User: An exposed phenylalanine on a strand marks this site on a DUF3168 domain-containing protein from Pseudomonadota. How does this 75-residue minibinder meet it?

Target: MILRLDAVRERLIAHIPVLSRIGNAADFADLVEKDRLPQVTPAAFVSFGGLIGGQADVAAGMFRQHYSEGVAVVLMDRFQSDPRGDQALRDMSPMVGDVIDAVAGWGPDDAVGVFQLAQADLVGAKNGVLVFQIDFQLNDQLRITR

Starting binder: SSIIERRRRANREAGNKLPPGDTGRKIRLKDGRRLIVVAARPLSDNTWRVPSVVYDPDGKNAREASLIIDDSQVQ

In silico complex, binder last:
């Protein structure tokens, strides 16, 4: 199966019970369209990060191609006033660690490869909500009988 | 937030036009498409990879995409 967005979302649900909401990009877009951020935090949203095809060959009736699937996990948490920005990031660090621990080194049953951490960073704050983006990459293989 | 301002300043000093961390930003492209930014990462000075929800110009259809957006495409 290609596009493992739901598999990642289900993985997070199973392994991180403190996340009050784990939605997809459509769920997030609905909130943004209504000018609402999540009321109950911490929350995460799983988003498609792209597919990039790699090296391919054909031998003995088998087409094989390496590819990379990107998945972005957008983690949101509310914070109280923090003029230095120091305490909110420290409070968020265990949840970031939990997401990384759940996904990095794990692959869905139908994948050859496993997800790797590609990049993670604090990417925003808006209306008292910190936004942390955690990008994963699954290096996998298409195998198609021809 | 002082963390956010430091990142925005760093992006301005690097010449980036789409600031990172604009999750939730509504962007209109010159071709009429509208996006809601879910995530964004810089690829170069003027381009970004943007996981997003994209709406057709007539507003009737939406889809999830990971777009590569150049500053020149933004209205």

Advisor: That phenylalanine, the target's F48, touches binder residues P51, E64 and S66. The binder also covers the target helix around F28 and the strand around V123. All structures and outcomes here are computed, not measured, and real binding may differ. Each round edits the best design so far, called the parent.

User: Binder strand residue I36 rests against the target's A29, V32 and E33. Would I36E strengthen the grip?

Advisor: No, the predicted grip weakens, and the parent stays. No reliable pose emerges, but a carboxylate probably suits neither the nonpolar patch nor the target's acidic E33.

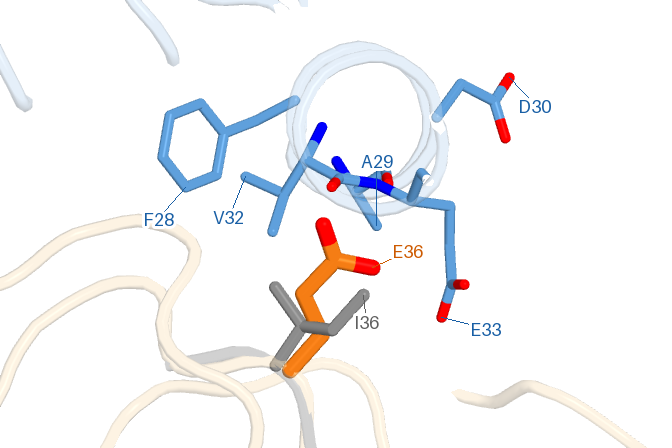
I36E laid onto the parent's pose, with the old side chain gray, the new one orange and target residues including A29, V32 and E33 blue. The close-ups each come from a single predicted structure, whose polar contacts are dashed; the discussion ignores those that don't recur across predictions.

User: Binder I36 covers that patch, while Y55, on another strand, grazes the target's A29 and E33. What happens with I36V+Y55F?

Advisor: Predicted binding decreases, so neither edit is kept. The placement becomes uncertain, and either the shorter side chain or the missing hydroxyl could be responsible.

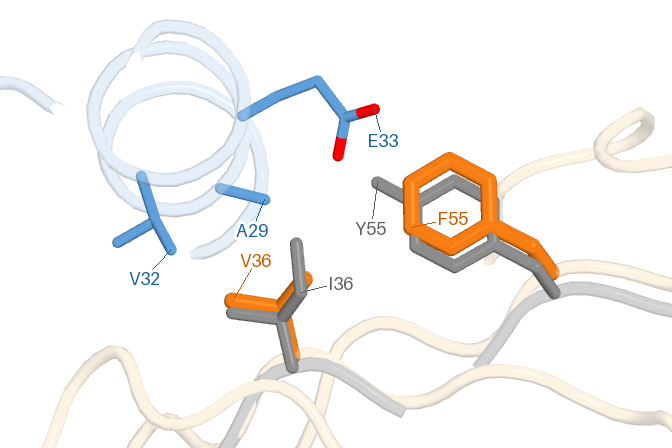
I36V+Y55F beside target A29, V32 and E33.

User: Binder helix residue R7 pairs with target D121. Binder S66 touches target F48 and G49, hydrogen-bonding to the latter's backbone. Is R7F+S66A likely to hurt?

Advisor: No, it is predicted to help, and becomes the parent. F7 lies along target V123, G124 and A125, A66 retains the packing, and binder I4 gains target F79, R84 and G85. Added nonpolar contact may outweigh the lost polar bonds, though neither edit can be credited alone.

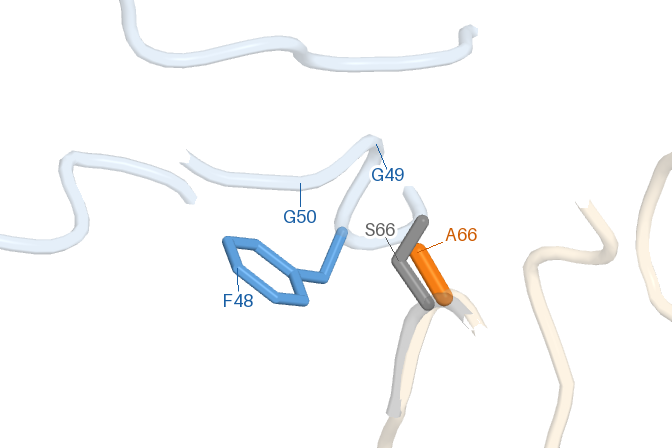
S66A beside target F48, G49 and G50.

User: Binder I36 sits on the target helix, and A40 bonds through its backbone to target Q133. Is I36M+A40L likely to reinforce the interaction?

Advisor: No, it is predicted to be badly undermined, and the pair is dropped. With no dependable pose, I can only suggest that flexible methionine fits poorly or leucine crowds its neighbours.

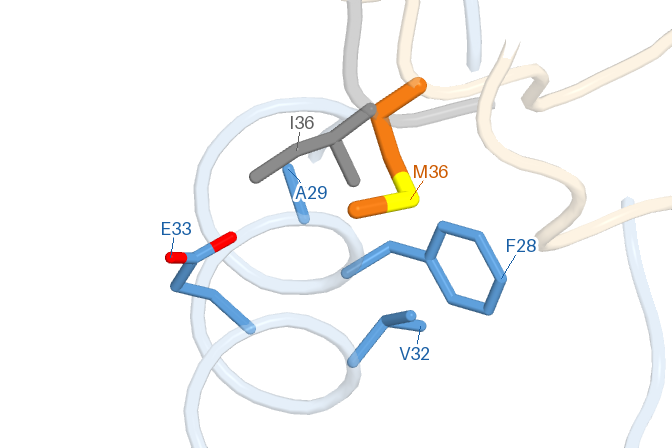
I36M beside target F28, A29, V32 and E33.

User: Binder loop residue T23 touches target F28 and V131, and binder S52 skims target S47. Should I worry about T23V+S52A?

Advisor: Yes, binding is predicted to worsen, so the parent stands. V23 keeps the same partners, while A52 has no lasting contact. Both edits remove a hydroxyl, which might support the binder's own shape, but the contacts don't settle it.

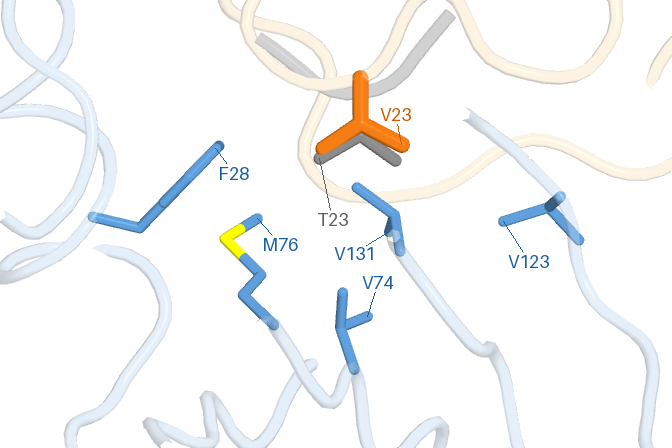
T23V among target F28, V74, V123 and V131.

User: Rate I36W, at the binder position facing target A29, V32 and E33.

Advisor: Very harmful, by the prediction, and not kept. The binder finds no convincing placement, perhaps because the indole is too bulky to fit against the helix.

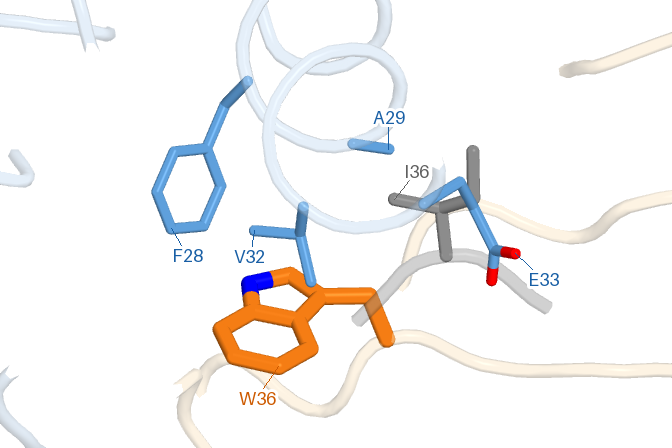
I36W beside target F28, A29, V32 and E33.

User: Binder K26 leans on target V32. Binder E64 touches target A25, S47 and F48, hydrogen-bonding to S47 and the F48 backbone. Would K26E+E64H tighten the grip?

Advisor: No, the modelled grip weakens sharply, and both are discarded. The pose is unresolved. Histidine may fail to reproduce glutamate's bonds, while E26 would bring negative charge toward an acidic stretch of the target.

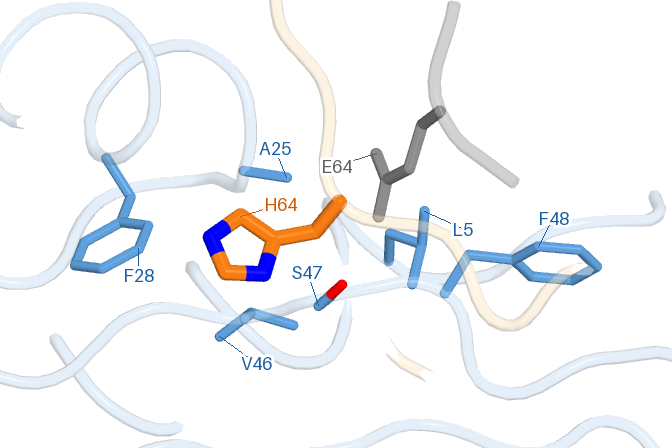
E64H laid onto the parent's pose near target A25, S47 and F48.

User: Binder strand residue A65 only brushes target F48. What does A65I do to binding?

Advisor: Computed binding decreases, so alanine stays. I65 makes no stable contact, and binder D22 loses its salt bridge to target K126. That distant change suggests an indirect effect.

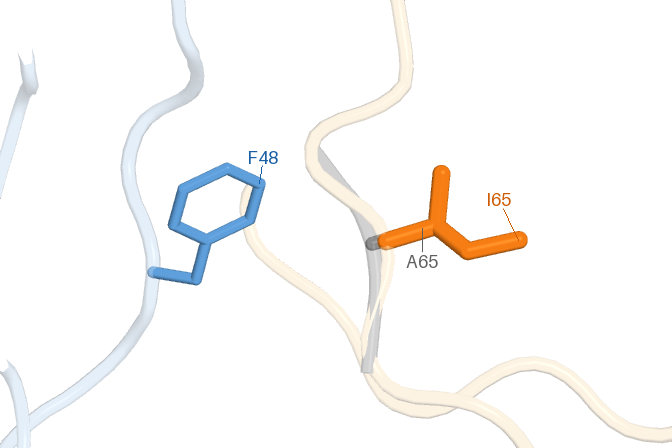
A65I beside target F48.

User: Binder helix residue I3 touches target L89 and L122, and binder A66 meets target F48 and G49. Will I3E+A66S hurt?

Advisor: Yes, it is predicted to hurt, leaving the parent unchanged. S66 keeps its neighbours, but E3 disengages and binder I4 loses target F79, R84 and G85. Charge may be unwelcome by those leucines, though serine could contribute.

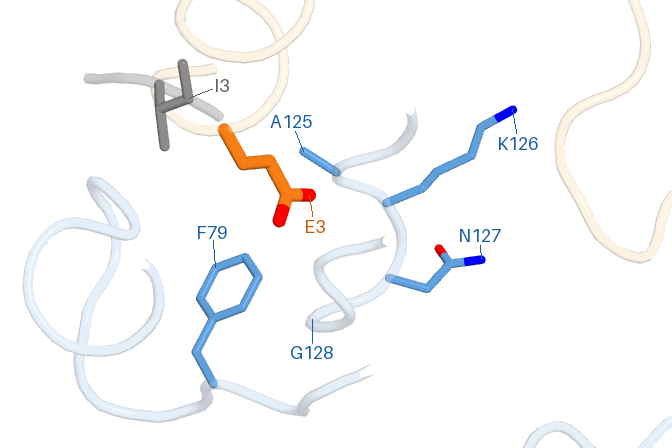
I3E, with the parent laid onto the new pose, near target F79, A125 and K126.

User: Binder E64 hydrogen-bonds to target S47 and the F48 backbone. Is E64I likely to reinforce the interaction?

Advisor: No, it is expected to undermine it severely, so glutamate remains. No trustworthy pose results. Isoleucine's side chain cannot accept hydrogen bonds, so this lone edit suggests that those bonds anchor the binder.

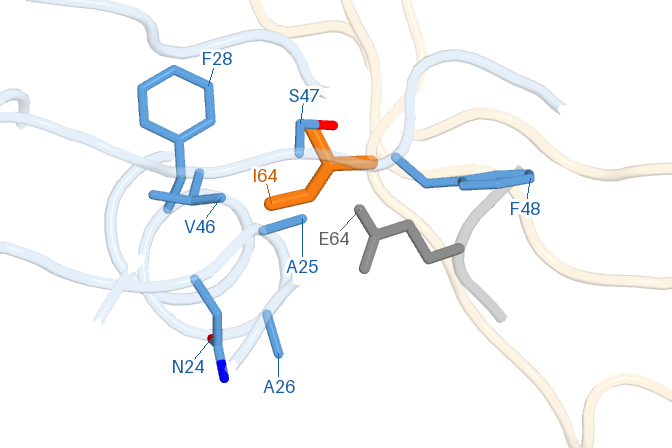
E64I laid onto the parent's pose near target A25, S47 and F48.

User: Binder I3 contacts target L89 and L122, while binder strand residue A62 has no regular partner. Could I3L+A62K wreck binding?

Advisor: No, it should enhance predicted binding, and becomes the parent. K62 forms a salt bridge with target D30, and L3 disengages. In a shifted pose, binder F7, L18 and Y55 gain target F132, A125 and E33 respectively, while binder I4 loses target F79, R84 and G85. Charge pairing is a plausible cause, but is not isolated.

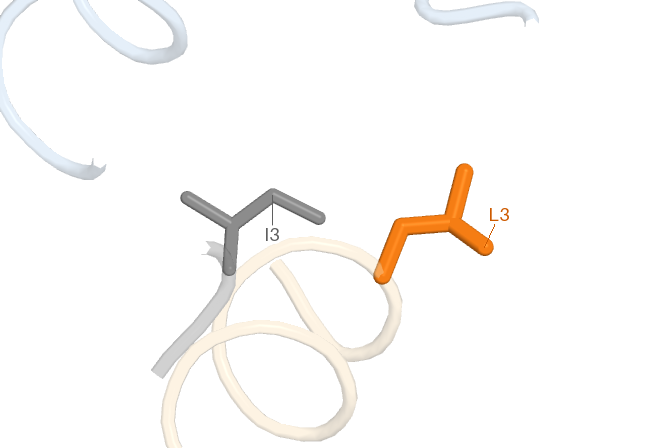
I3L, with the parent laid onto the new pose and no target residue close enough to draw.

User: Binder L3 now has no steady partner, and A66 still meets target F48 and G49. Rate L3A+A66S.

Advisor: Strongly harmful in the prediction, and not adopted. A3 reaches target L89 and S66 bonds to the target's G49 backbone, but the pose moves and binder P51 leaves target F48, among other changes. A regained hydrogen bond apparently need not pay for rearranged packing.

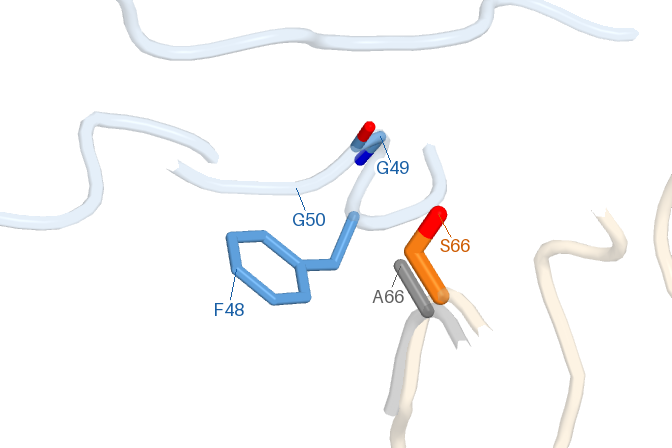
A66S beside target F48, G49 and G50.

User: In the binder's loops, P19 touches target G124 and shares a backbone hydrogen bond with target A125, while N46 has no stable contact. Would P19N+N46D strengthen the grip?

Advisor: Yes, predicted binding strengthens, and both carry forward. Neither new residue holds the target. Binder I4 regains target F79 and G85, binder F7 trades target F132 for V123, and binder L18 leaves target A125. Removing proline might let the helix resettle, but the contacts give no clear explanation.

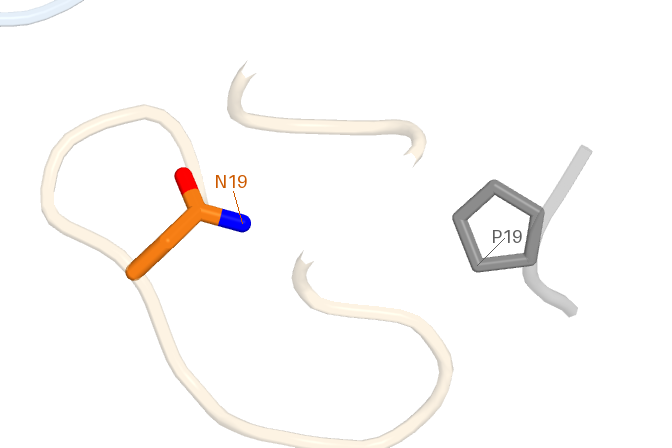
P19N, with the parent laid onto the new pose and no target residue within drawing range.

User: Binder F7 lies along target L122 through A125. Binder K26 touches target V32 and pairs with target D35. What happens with F7W+K26M?

Advisor: Expected binding drops steeply, so the parent stays. W7 touches only target V123 and G124, and M26 loses both partners, although binder K62 gains a bridge to target E33. Excess bulk, the lost charge or both may be responsible.

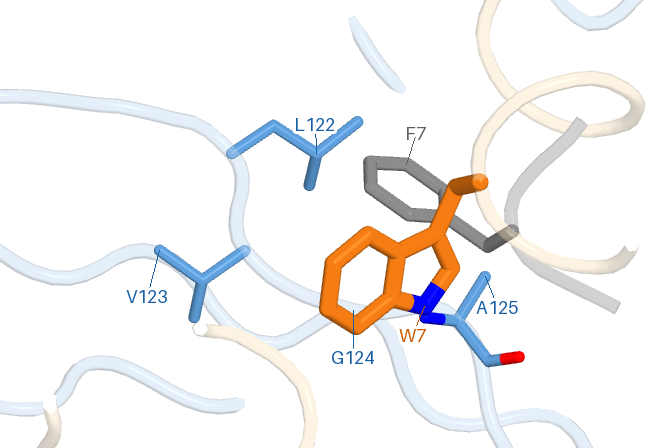
F7W beside target L122, V123, G124 and A125.

User: Is F7I, replacing the binder's ring along target L122 through A125, likely to hurt?

Advisor: No, it is predicted to help, and joins the parent. I7 touches target L122 and G124. Binder S1 gains backbone hydrogen bonds to target R84 and D86, and binder I4 swaps target F79 for L130. The smaller side chain may let the helix seat better.

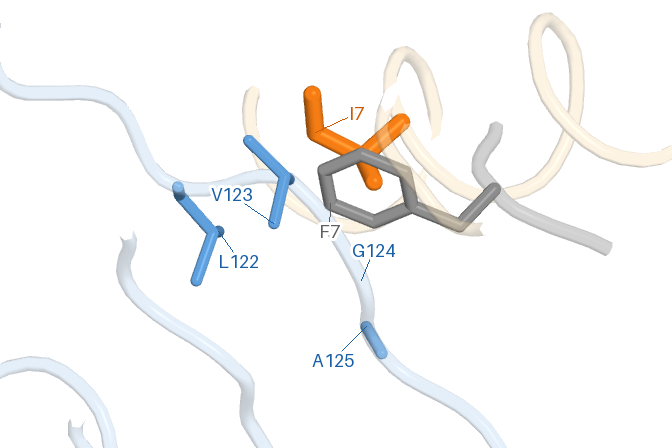
F7I beside target L122, V123, G124 and A125.

User: Binder A39 rests on target Q133, and binder Y55 touches and hydrogen-bonds to target E33. Might A39G+Y55R reinforce the interaction?

Advisor: No, the modelled interaction is greatly undermined, and both are dropped. R55 forms a salt bridge with target E33, but G39 hardly reaches target Q133, and binder S1, R8 and P51 lose contacts. Glycine may loosen the loop, or arginine may replace the ring poorly.

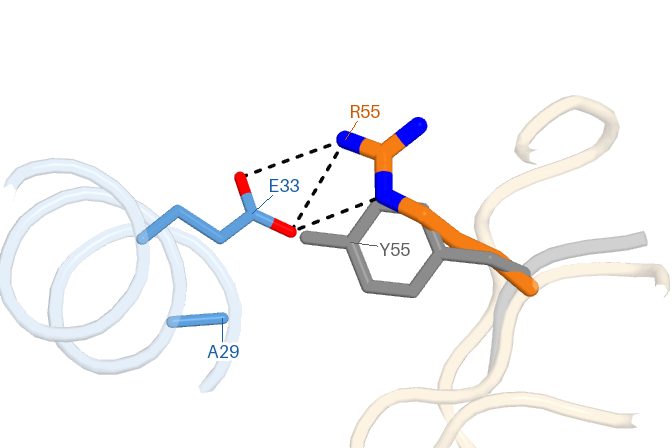
Y55R beside target A29 and E33.

User: Binder T23 sits against target F28 and V131, and binder P51 against target F48. Should T23I+P51M worry me?

Advisor: Yes, binding is predicted to worsen greatly, so neither stays. I23 keeps its partners and M51 adds target G49 and A72, while binder P20 and Y55 lose packing on target V123 and E33 respectively. Larger side chains may gain local contact at the expense of overall fit.

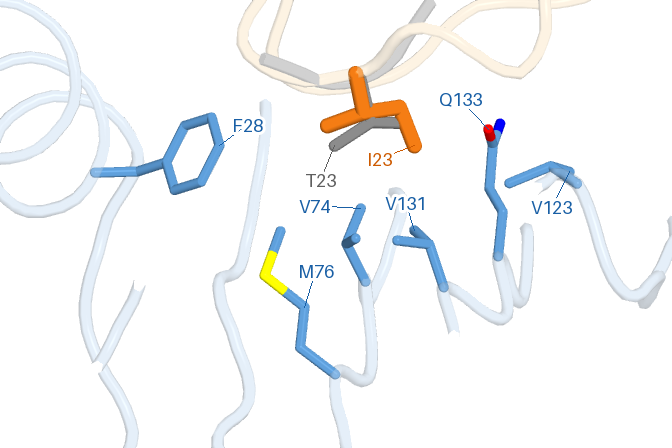
T23I among target F28, V74, V123 and V131.

User: Binder I4 touches target G85, L89 and L130, and binder I36 covers target F28, A29, V32 and E33. Rate I4V+I36T.

Advisor: Predicted to be very harmful, so the parent holds. No credible pose remains. Both edits trim nonpolar surface, probably loosening separate patches, though their effects cannot be separated.

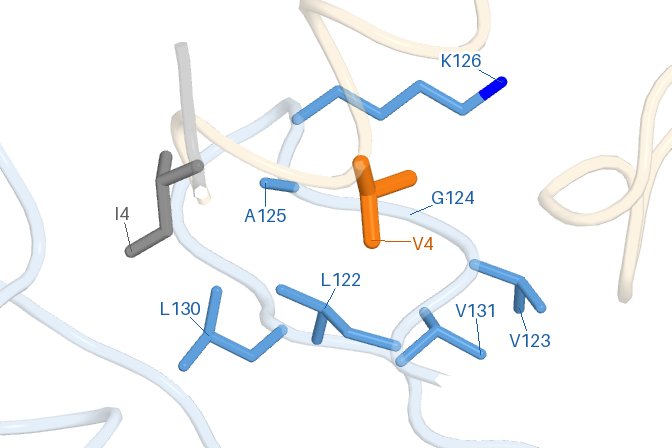
I4V laid onto the parent's pose near target L122, G124 and L130.

User: Binder helix residue N11 grazes target V123 through A125, and binder strand residue R49 skims target G49, G50 and I52. Would N11G+R49I strengthen the grip?

Advisor: No, the predicted grip is much weaker, and the pair is discarded. I49 settles on target G50 and I52, but G11 has no steady contact, binder S1 loses its hydrogen bonds and binder I4 leaves target G85. Glycine may destabilize the helix, outweighing gains elsewhere.

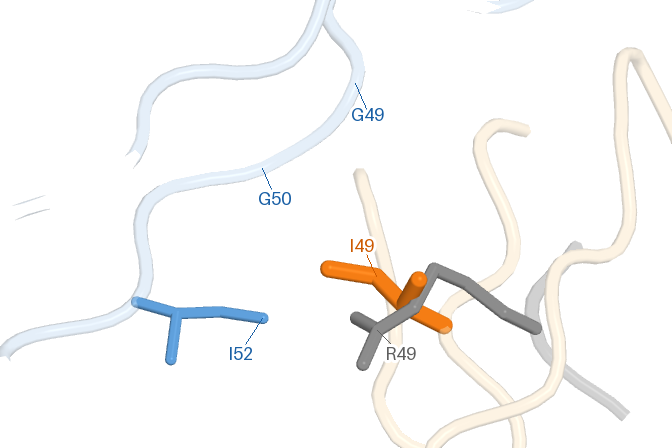
R49I beside target G49, G50 and I52.

User: Which design is best overall?

Advisor: The one carrying I3L+R7I+P19N+N46D+A62K+S66A. Its predicted binding is far better than the start's, and its interface is modelled with confidence.

Final binder: SSLIERIRRANREAGNKLNPGDTGRKIRLKDGRRLIVVAARPLSDDTWRVPSVVYDPDGKNKREAALIIDDSQVQ

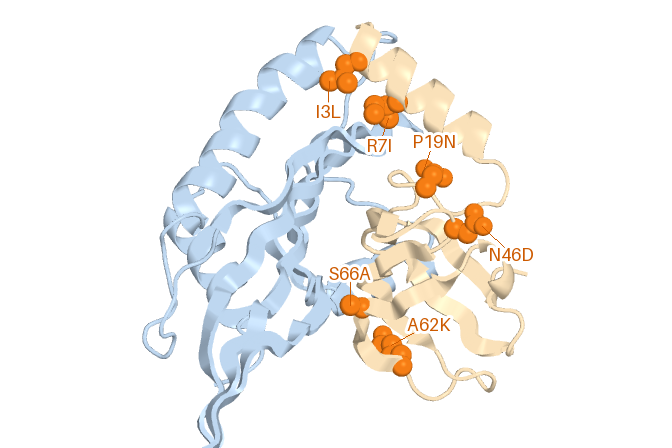
The whole final complex, with the target pale blue, the binder pale orange and side chains that differ from the start as orange spheres.

User: What does this target want from a binder?

Advisor: The predictions favor isoleucine at binder position 36, against target F28, A29, V32 and E33, and glutamate at 64, bonding to target S47 and the F48 backbone. At 7, isoleucine suits target L122 and G124 better than phenylalanine does. Single edits support all three.

Paired edits suggest keeping nonpolar I4 on the binder's helix, T23 by target F28, and compact P51 and A66 by target F48. Along the target's acidic stretch, they favor binder K62 facing D30, Y55 facing E33 and K26 facing D35.

The predictions discourage acid or great bulk at binder position 36, a nonpolar replacement at 64 and isoleucine at 65. Less certainly, they argue against glycine at 11 or 39, and against gaining one local contact while disturbing several others.